# Side-chain changes in a nanobody designed against SecD

The target is preprotein translocase subunit SecD from Klebsiella pneumoniae.

Target sequence: MEVDMDTALGKLQEQNIDSLRSELRDKGIPYATVRKEDNYGLSIVFRDSAARDQAISYLSPRHRDLVISSQGDNSLKAVMTDERLKEAREYAGSAEH

Starting nanobody, numbered sequentially along the chain: EVQLAESGGGLVEPGGSLRLSCAASGRTSGIGDMGWGRQAPGKQRELVATIRSDGTASYVDSVKGRFTISRDNAKNTVYLQMNSLKPEDTAVYYCNAYLDRGDWEELASWGQGTQVTVSS

Co-folded model of the target and the binder:
Amino acid sequence: MEVDMDTALGKLQEQNIDSLRSELRDKGIPYATVRKEDNYGLSIVFRDSAARDQAISYLSPRHRDLVISSQGDNSLKAVMTDERLKEAREYAGSAEH
Amino acid sequence: EVQLAESGGGLVEPGGSLRLSCAASGRTSGIGDMGWGRQAPGKQRELVATIRSDGTASYVDSVKGRFTISRDNAKNTVYLQMNSLKPEDTAVYYCNAYLDRGDWEELASWGQGTQVTVSS
Repeated sequence: MEVDMDTALGKLQEQNIDSLRSELRDKGIPYATVRKEDNYGLSIVFRDSAARDQAISYLSPRHRDLVISSQGDNSLKAVMTDERLKEAREYAGSAEH
Repeated sequence: EVQLAESGGGLVEPGGSLRLSCAASGRTSGIGDMGWGRQAPGKQRELVATIRSDGTASYVDSVKGRFTISRDNAKNTVYLQMNSLKPEDTAVYYCNAYLDRGDWEELASWGQGTQVTVSS
């Protein structure tokens, strides 16, 4: 076993954060906070629910491996689907070469 | 806290140029990304350009090739060179800065804004 599972999933988390930020910037959607969350997920806080809803509508079709949903008044939460997490864990755990 | 002060706005003809500046002061040691947004009357504020501390820049499609963001890390100052200005660029332009906390990134502040008007 050459690849640490937590390191591999952590890199996927960082990649998802970078992708969502980049897409929001390309679309011009302002965001206030981007935070790492448990289970290699992330959350993004917006100034209001309208910006959050715009972000979900824009981001969701671009990320079929993520479940992106509203959280609280002005936030979204994004997590990998169970299928994607299972794939990532199985791939990282089975081989490095 | 971080205080942001924008300058450089004004009235310019279509096709003209303006250079915006924004200086950050206060508790600036944690500043990561800096950038610019704009808000036209009756519209929502949109991001325009962002620059990381390493100089990597990103732009919304409508300004690519015309606007250039840059920064001076020693002065905690970000600049926006706006060339080939169009009436559609008319807006109040706001500076922003993000604090990098490792496990999260958070908006520290928006500035008070500087008016850019592009009109013949």

All structures here are computed, so every effect on binding is a prediction, not a measurement.

## Ser58 to Pro

Changing Ser58 to Pro in the binder's CDR2 is computed to be unfavorable, so the starting design remains the running best. Serine grazes target Arg25, and proline grazes both Arg25 and Asp26. Elsewhere, binder Glu105 gains a hydrogen bond to target Tyr31, while binder Arg45 approaches the similarly charged target Arg47. That repulsion, or proline's backbone constraint, may account for the loss.

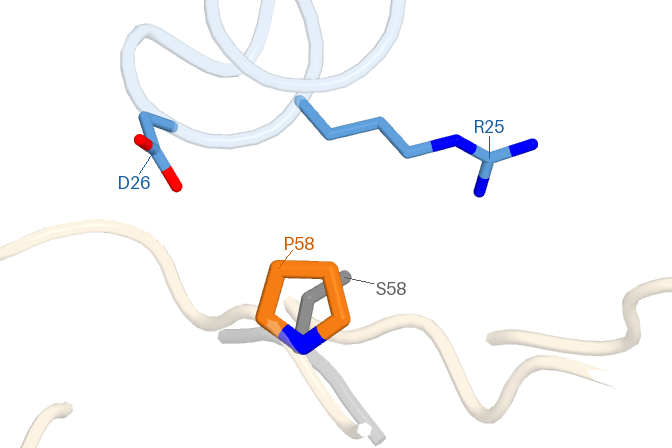
Ser58 to Pro beside target Arg25 and Asp26, with the old side chain gray, the new one orange and target residues blue. Each close-up shows one of several predicted models, with close polar atoms joined by dashes; the text counts only contacts that most of the models share.

## Trp104 to Arg

Trp104 to Arg, in CDR3, is expected to enhance affinity and becomes the running best. Both side chains lie against Arg35 on a target strand, and the new one puts two positive charges close together, so the contacts do not readily explain the gain. A flexible, polar side chain may suit this spot better than a bulky ring.

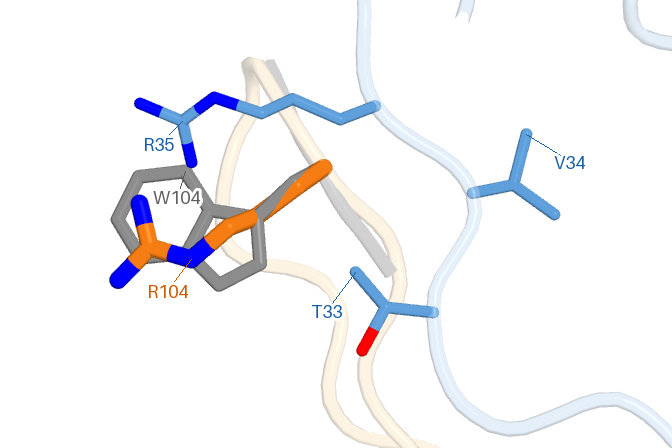
Trp104 to Arg with target Thr33, Val34 and Arg35.

## Gly102 to Tyr and Leu107 to Tyr

With both Gly102 and Leu107 of CDR3 changed to Tyr, computed binding goes down sharply. Gly102 originally skims target Lys36, while Leu107 rests against target Ala32 and shares a backbone hydrogen bond with it. The variant cannot be placed reliably on the target. The rings may crowd the pairing of CDR3 with the target strand, but neither can be singled out.

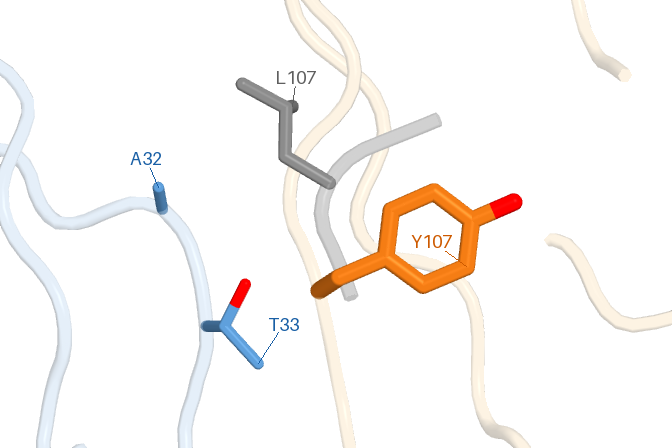
Leu107 to Tyr with target Ala32 and Thr33.

## Thr50 to Gln and Glu105 to Leu

The combination of Thr50 to Gln in CDR2 and Glu105 to Leu in CDR3 is disfavored by the calculation. Gln50 lies against target Arg25, as threonine does. Leu105 keeps the backbone bond to target Val34 and leans on target Arg21, but forfeits glutamate's salt bridges to Arg21 and Arg25 and its hydrogen bond to target Tyr31.

New contacts, including a salt bridge from binder Asp33 to target Arg21, do not compensate. The missing charge is a likely cause, although this step does not isolate it.

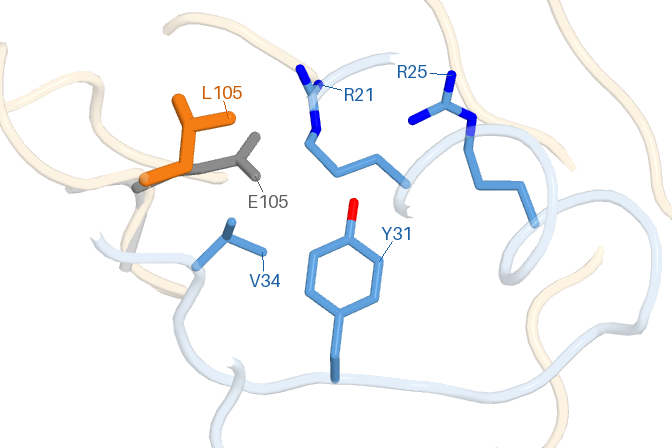
Glu105 to Leu with target Arg21, Arg25, Tyr31 and Val34.

## Leu107 to Ala

The modelled interface deteriorates when Leu107 in CDR3 becomes Ala. Leucine's packing and backbone bond with target Ala32 give way to a marginal contact. Binder Tyr98 also loses its hydrogen bond to the backbone of target Tyr31 and now leans on target Arg25. The leucine side chain therefore appears to hold this part of CDR3 in position.

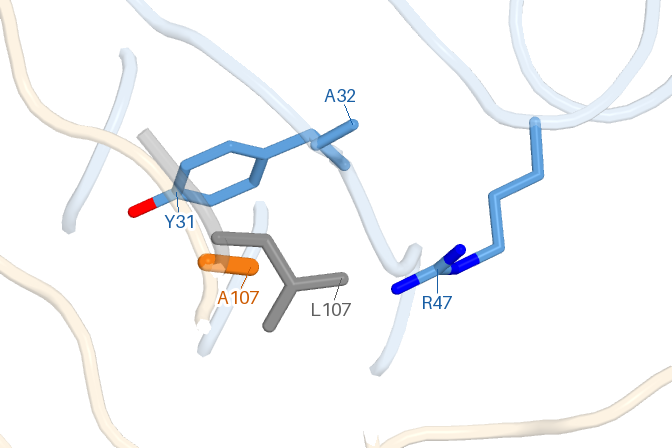
Leu107 to Ala with target Tyr31, Ala32 and Arg47.

## Arg104 to Phe and Glu106 to His

Two CDR3 changes, Arg104 to Phe and Glu106 to His, are together expected to reduce affinity greatly. Phe104 still lies against target Arg35, without the like-charge pairing, and His106 brushes target Ala32 and Thr33 just as glutamate does. These contacts do not explain so large a loss, and either change could be responsible.

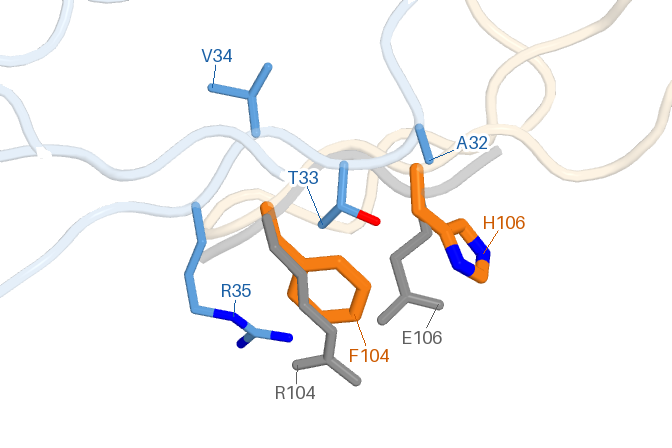
Arg104 to Phe and Glu106 to His with target Ala32, Thr33, Val34 and Arg35.

## Tyr59 to Asp and Gly102 to Ser

Computed binding goes down with Tyr59 to Asp in CDR2 plus Gly102 to Ser in CDR3. The original residues lightly touch target Asp26 and Lys36, respectively, and neither replacement keeps a persistent contact.

The backbone bond to target Lys36 passes from binder Asp103 to Arg104, which stops resting on target Arg35. Binder Tyr98 loses its bond to the backbone of target Tyr31. This suggests a less favorable seating of CDR3, though which change causes it is unresolved.

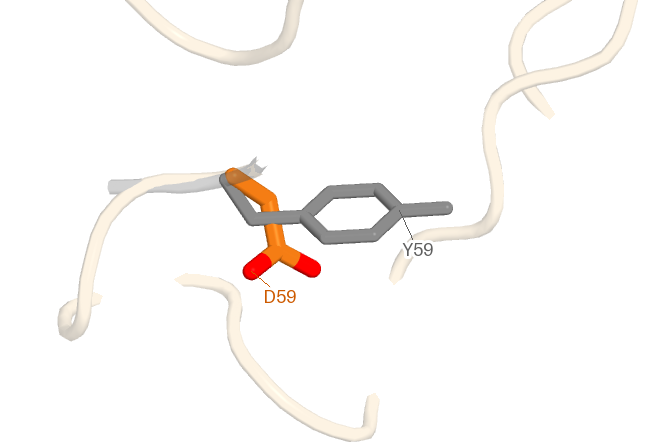
Tyr59 to Asp, with the old binder laid onto the new pose and no target residue near enough to draw.

## Tyr98 to His and Gly102 to Pro

Pairing Tyr98 to His with Gly102 to Pro, both in CDR3, is computed to be strongly unfavorable. Tyr98 normally lies against target Tyr31 and hydrogen-bonds to its backbone, while Gly102 skims target Lys36. No dependable binding arrangement emerges for the variant. Histidine may be too short to replace tyrosine, or proline may forbid a loop shape that glycine allows.

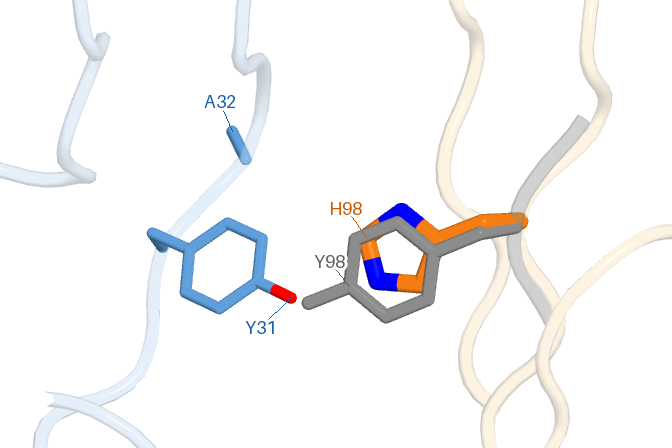
Tyr98 to His near target Tyr31 and Ala32, with the variant laid onto the earlier design's pose.

## Glu105 to Ala

Glu105 to Ala in CDR3 is expected to reduce affinity substantially. The backbone bond to target Val34 survives, but the salt bridges to target Arg21 and Arg25 and the hydrogen bond to target Tyr31 disappear. Binder Asp33 again picks up Arg21 without making good the loss. This lone change shows that the glutamate side chain matters, probably because it balances the charge of the helix's arginines.

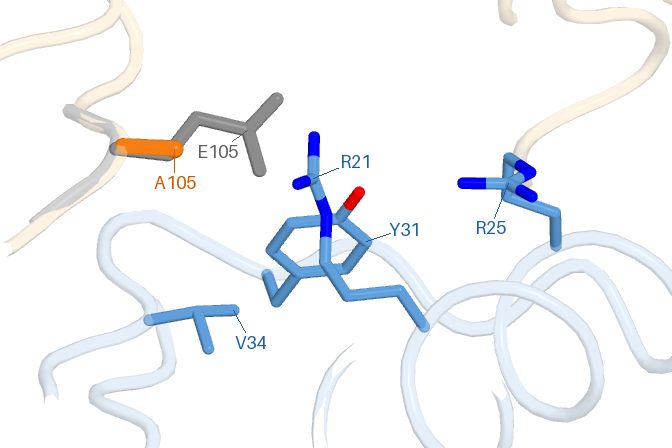
Glu105 to Ala with target Arg21, Arg25, Tyr31 and Val34.

## Tyr98 to Trp and Arg104 to Gln

Tyr98 to Trp with Arg104 to Gln, both in CDR3, leaves computed binding essentially level, and the running best stands. Trp98 keeps the packing with target Tyr31 but not the hydrogen bond to its backbone. Gln104 lies along target Thr33 and Arg35, replacing the like-charge pairing with a hydrogen bond to Arg35.

Binder Ser58 gains a hydrogen bond to target Asp26, and binder Trp110 settles against target Pro30. The two changes may each be tolerated, or they may offset one another.

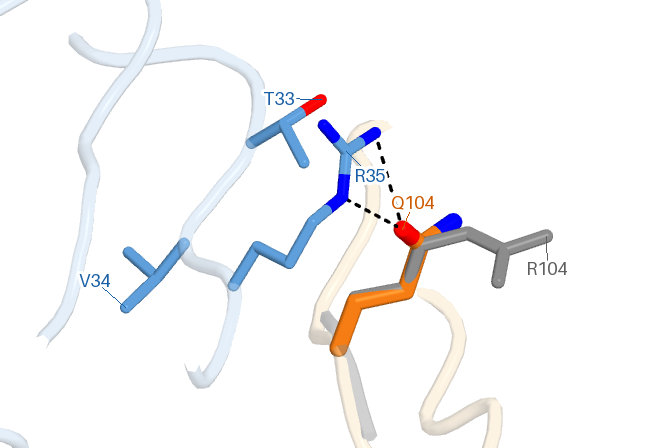
Arg104 to Gln with target Thr33, Val34 and Arg35.

## Ile31 to Leu

The calculation is indifferent to Ile31 to Leu in the binder's CDR1, and the change is not kept. Neither side chain makes lasting contact with the target, so exchanging these similar hydrophobic residues presumably leaves the interface undisturbed.

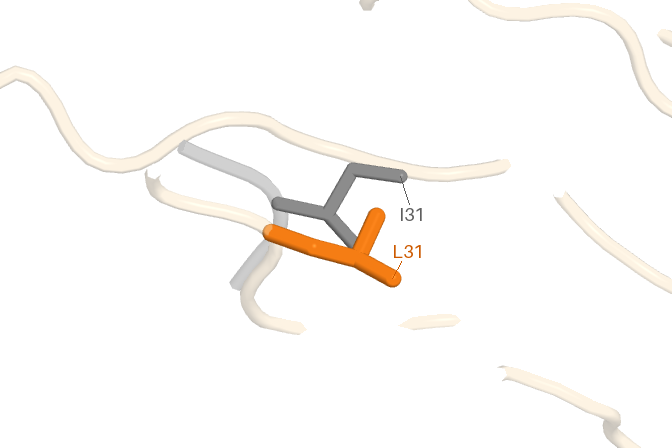
Ile31 to Leu, with no target residue near enough to draw.

## Asp33 to Ser and Tyr59 to Phe

The modelled interface improves with Asp33 to Ser in CDR1 and Tyr59 to Phe in CDR2. Both join Arg104 in the running best. Ser33 gives up aspartate's salt bridge to target Arg25 and only grazes it. Phe59 brushes target Arg25 as well as Asp26, which tyrosine already touches.

In the binder's framework, Glu46 now rests against target Gly28, and Val60 against target Lys27 and Gly28. Closer framework packing may outweigh the lost salt bridge, but neither change can be credited alone.

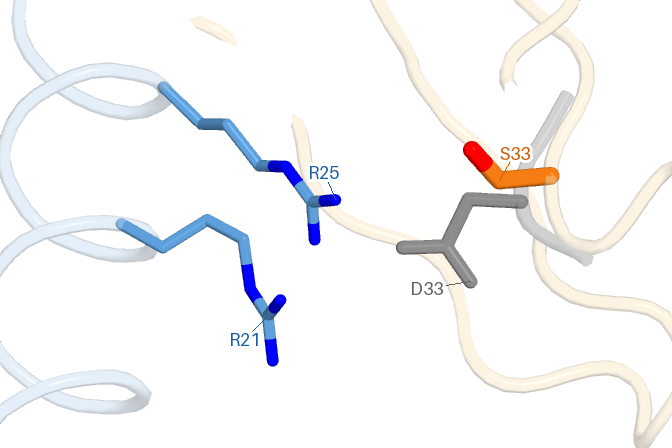
Asp33 to Ser with target Arg21 and Arg25.

## Thr50 to Val and Leu107 to Ala

Thr50 to Val in CDR2, combined with Leu107 to Ala in CDR3, is heavily disfavored by the calculation. In the running best, Thr50 lies against target Arg25 and Leu107 against target Ala32, but the variant's placement is uncertain. Ala107 is already unfavorable alone in an earlier design and probably contributes. The effect of exchanging threonine's hydroxyl for a methyl group remains unknown.

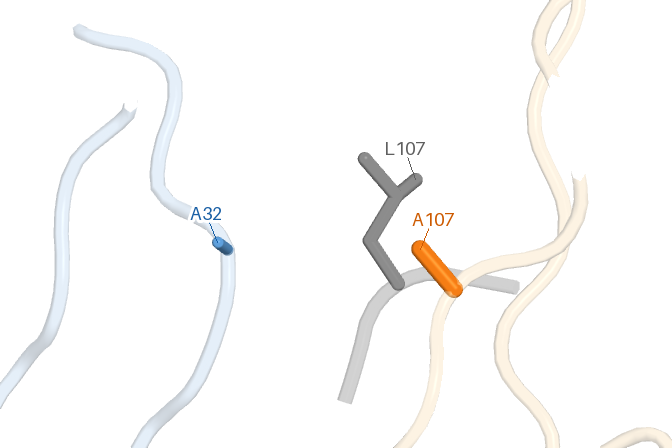
Leu107 to Ala near target Ala32, with the variant laid onto the earlier design's pose.

## Phe59 to Glu and Arg104 to Val

Computed binding goes down steeply when Phe59 in CDR2 becomes Glu and Arg104 in CDR3 becomes Val. The nanobody adopts a different pose. Position 59 leaves target Arg25 and Asp26 to graze target Gly72 and Asp73, while position 104 moves from target Thr33 and Arg35 to Arg21 and Val34. An acid near Asp26, or a short hydrophobic side chain beside Arg35, could destabilize the original arrangement.

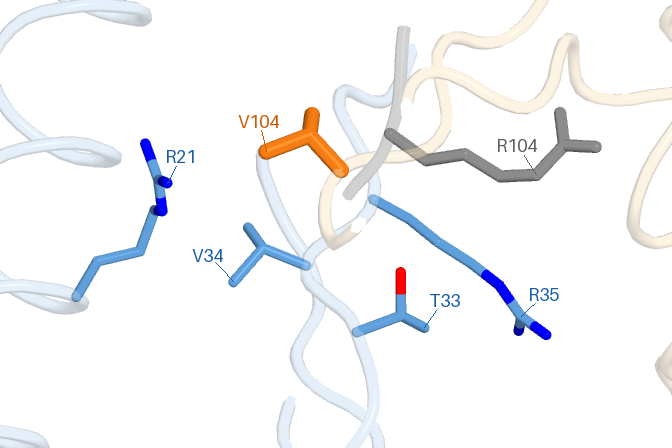
Arg104 to Val with target Arg21, Thr33, Val34 and Arg35.

## Phe59 to Tyr and Leu107 to Phe

Returning Phe59 to Tyr in CDR2 while changing Leu107 to Phe in CDR3 is computed to be highly unfavorable. Phe59 originally brushes target Arg25 and Asp26, and Leu107 pairs with target Ala32. The variant yields no trustworthy complex. Since earlier designs accommodate Tyr59, the ring at 107 is the likelier problem, though it is not tested alone.

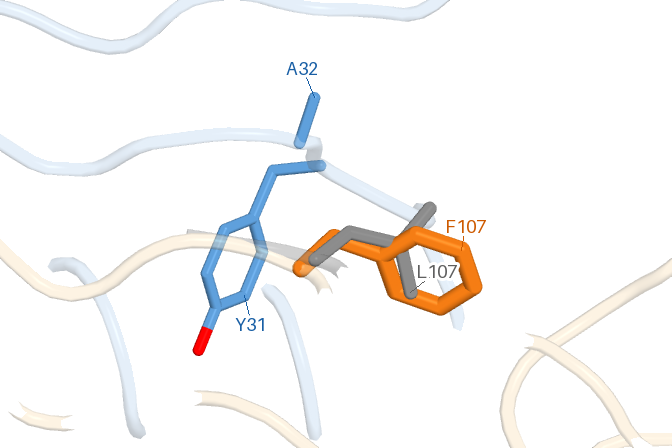
Leu107 to Phe with target Tyr31 and Ala32.

## Glu105 to Met

Glu105 to Met in CDR3 is expected to reduce affinity severely. Glutamate bridges target Arg21 and Arg25 and hydrogen-bonds to target Tyr31 and the Val34 backbone, whereas the methionine variant has no reliable docked position. Methionine has similar reach but no carboxylate. With the alanine and leucine results, this suggests that the site needs negative charge and that hydrophobic bulk cannot replace it.

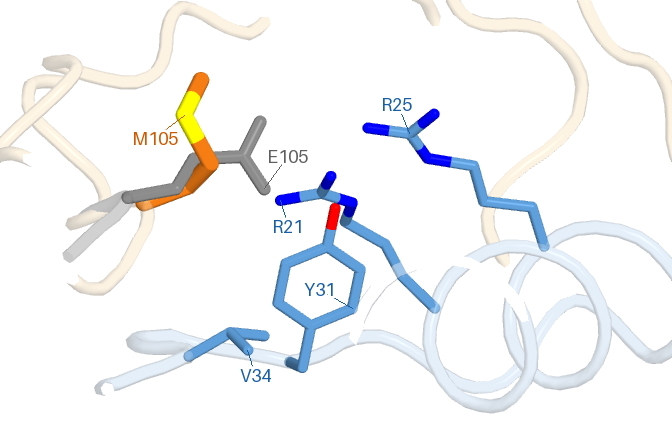
Glu105 to Met near target Arg21, Arg25, Tyr31 and Val34, with the variant laid onto the earlier design's pose.

## Phe59 to Trp

The modelled interface deteriorates markedly with Phe59 to Trp in CDR2. Tryptophan keeps the light contact with target Asp26 but loses the one with target Arg25. Binder Asp61 moves off Asp26, and binder Arg52 approaches the positive Arg25. Although like-charge pairings at target Asp26 and Arg47 are relieved, the larger ring may unsettle the neighboring framework's fit.

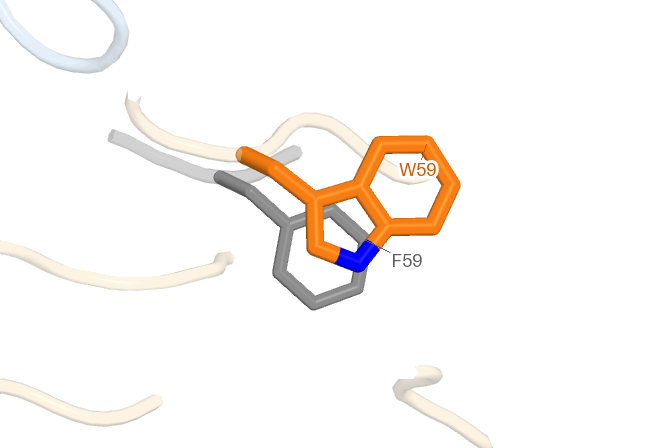
Phe59 to Trp, with no target residue near enough to draw.

## What the predictions favor against SecD

The best design overall carries Asp33 to Ser, Tyr59 to Phe and Trp104 to Arg. It is predicted to bind far better than the starting nanobody, and its interface is modelled with confidence.

Final sequence: EVQLAESGGGLVEPGGSLRLSCAASGRTSGIGSMGWGRQAPGKQRELVATIRSDGTASFVDSVKGRFTISRDNAKNTVYLQMNSLKPEDTAVYYCNAYLDRGDREELASWGQGTQVTVSS

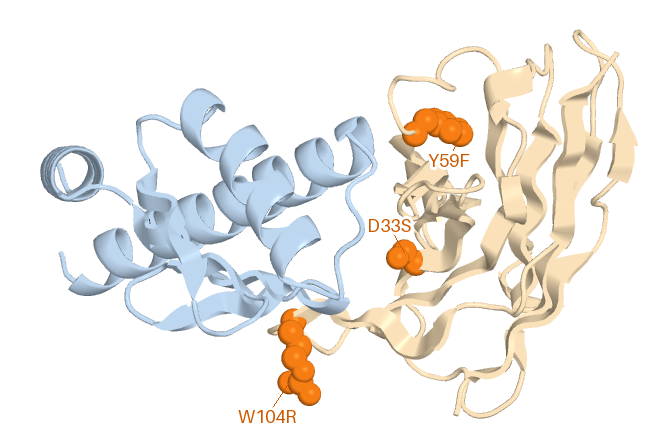
The whole final complex, with the target pale blue, the binder pale orange and side chains that differ from the start as orange spheres.

The predictions favor a CDR3 that runs along the target strand, with backbone bonds from binder Asp103, Glu105 and Leu107 to target Lys36, Val34 and Ala32. The clearest side-chain requirements are glutamate at 105, facing target Arg21 and Arg25, and a medium-sized aliphatic residue such as leucine at 107. An aromatic at 98 covers target Tyr31. A long polar residue appears to suit 104, with arginine favored and glutamine tolerated alongside Trp98.

Outside CDR3, binder Leu47 covers target Arg25 and the Gly28 to Tyr31 loop, supported by Glu46, Thr50 and Val60. Binder Lys64 forms a salt bridge with target Asp26. Ser33 and Phe59 are favored as a pair, so the salt bridge from position 33 appears dispensable.

The calculations argue against uncharged replacements at 105, alanine at 107 and tryptophan at 59. On the weaker evidence of paired changes, they also disfavor rings at 107, acids at 59, phenylalanine or valine at 104 and replacement of Gly102.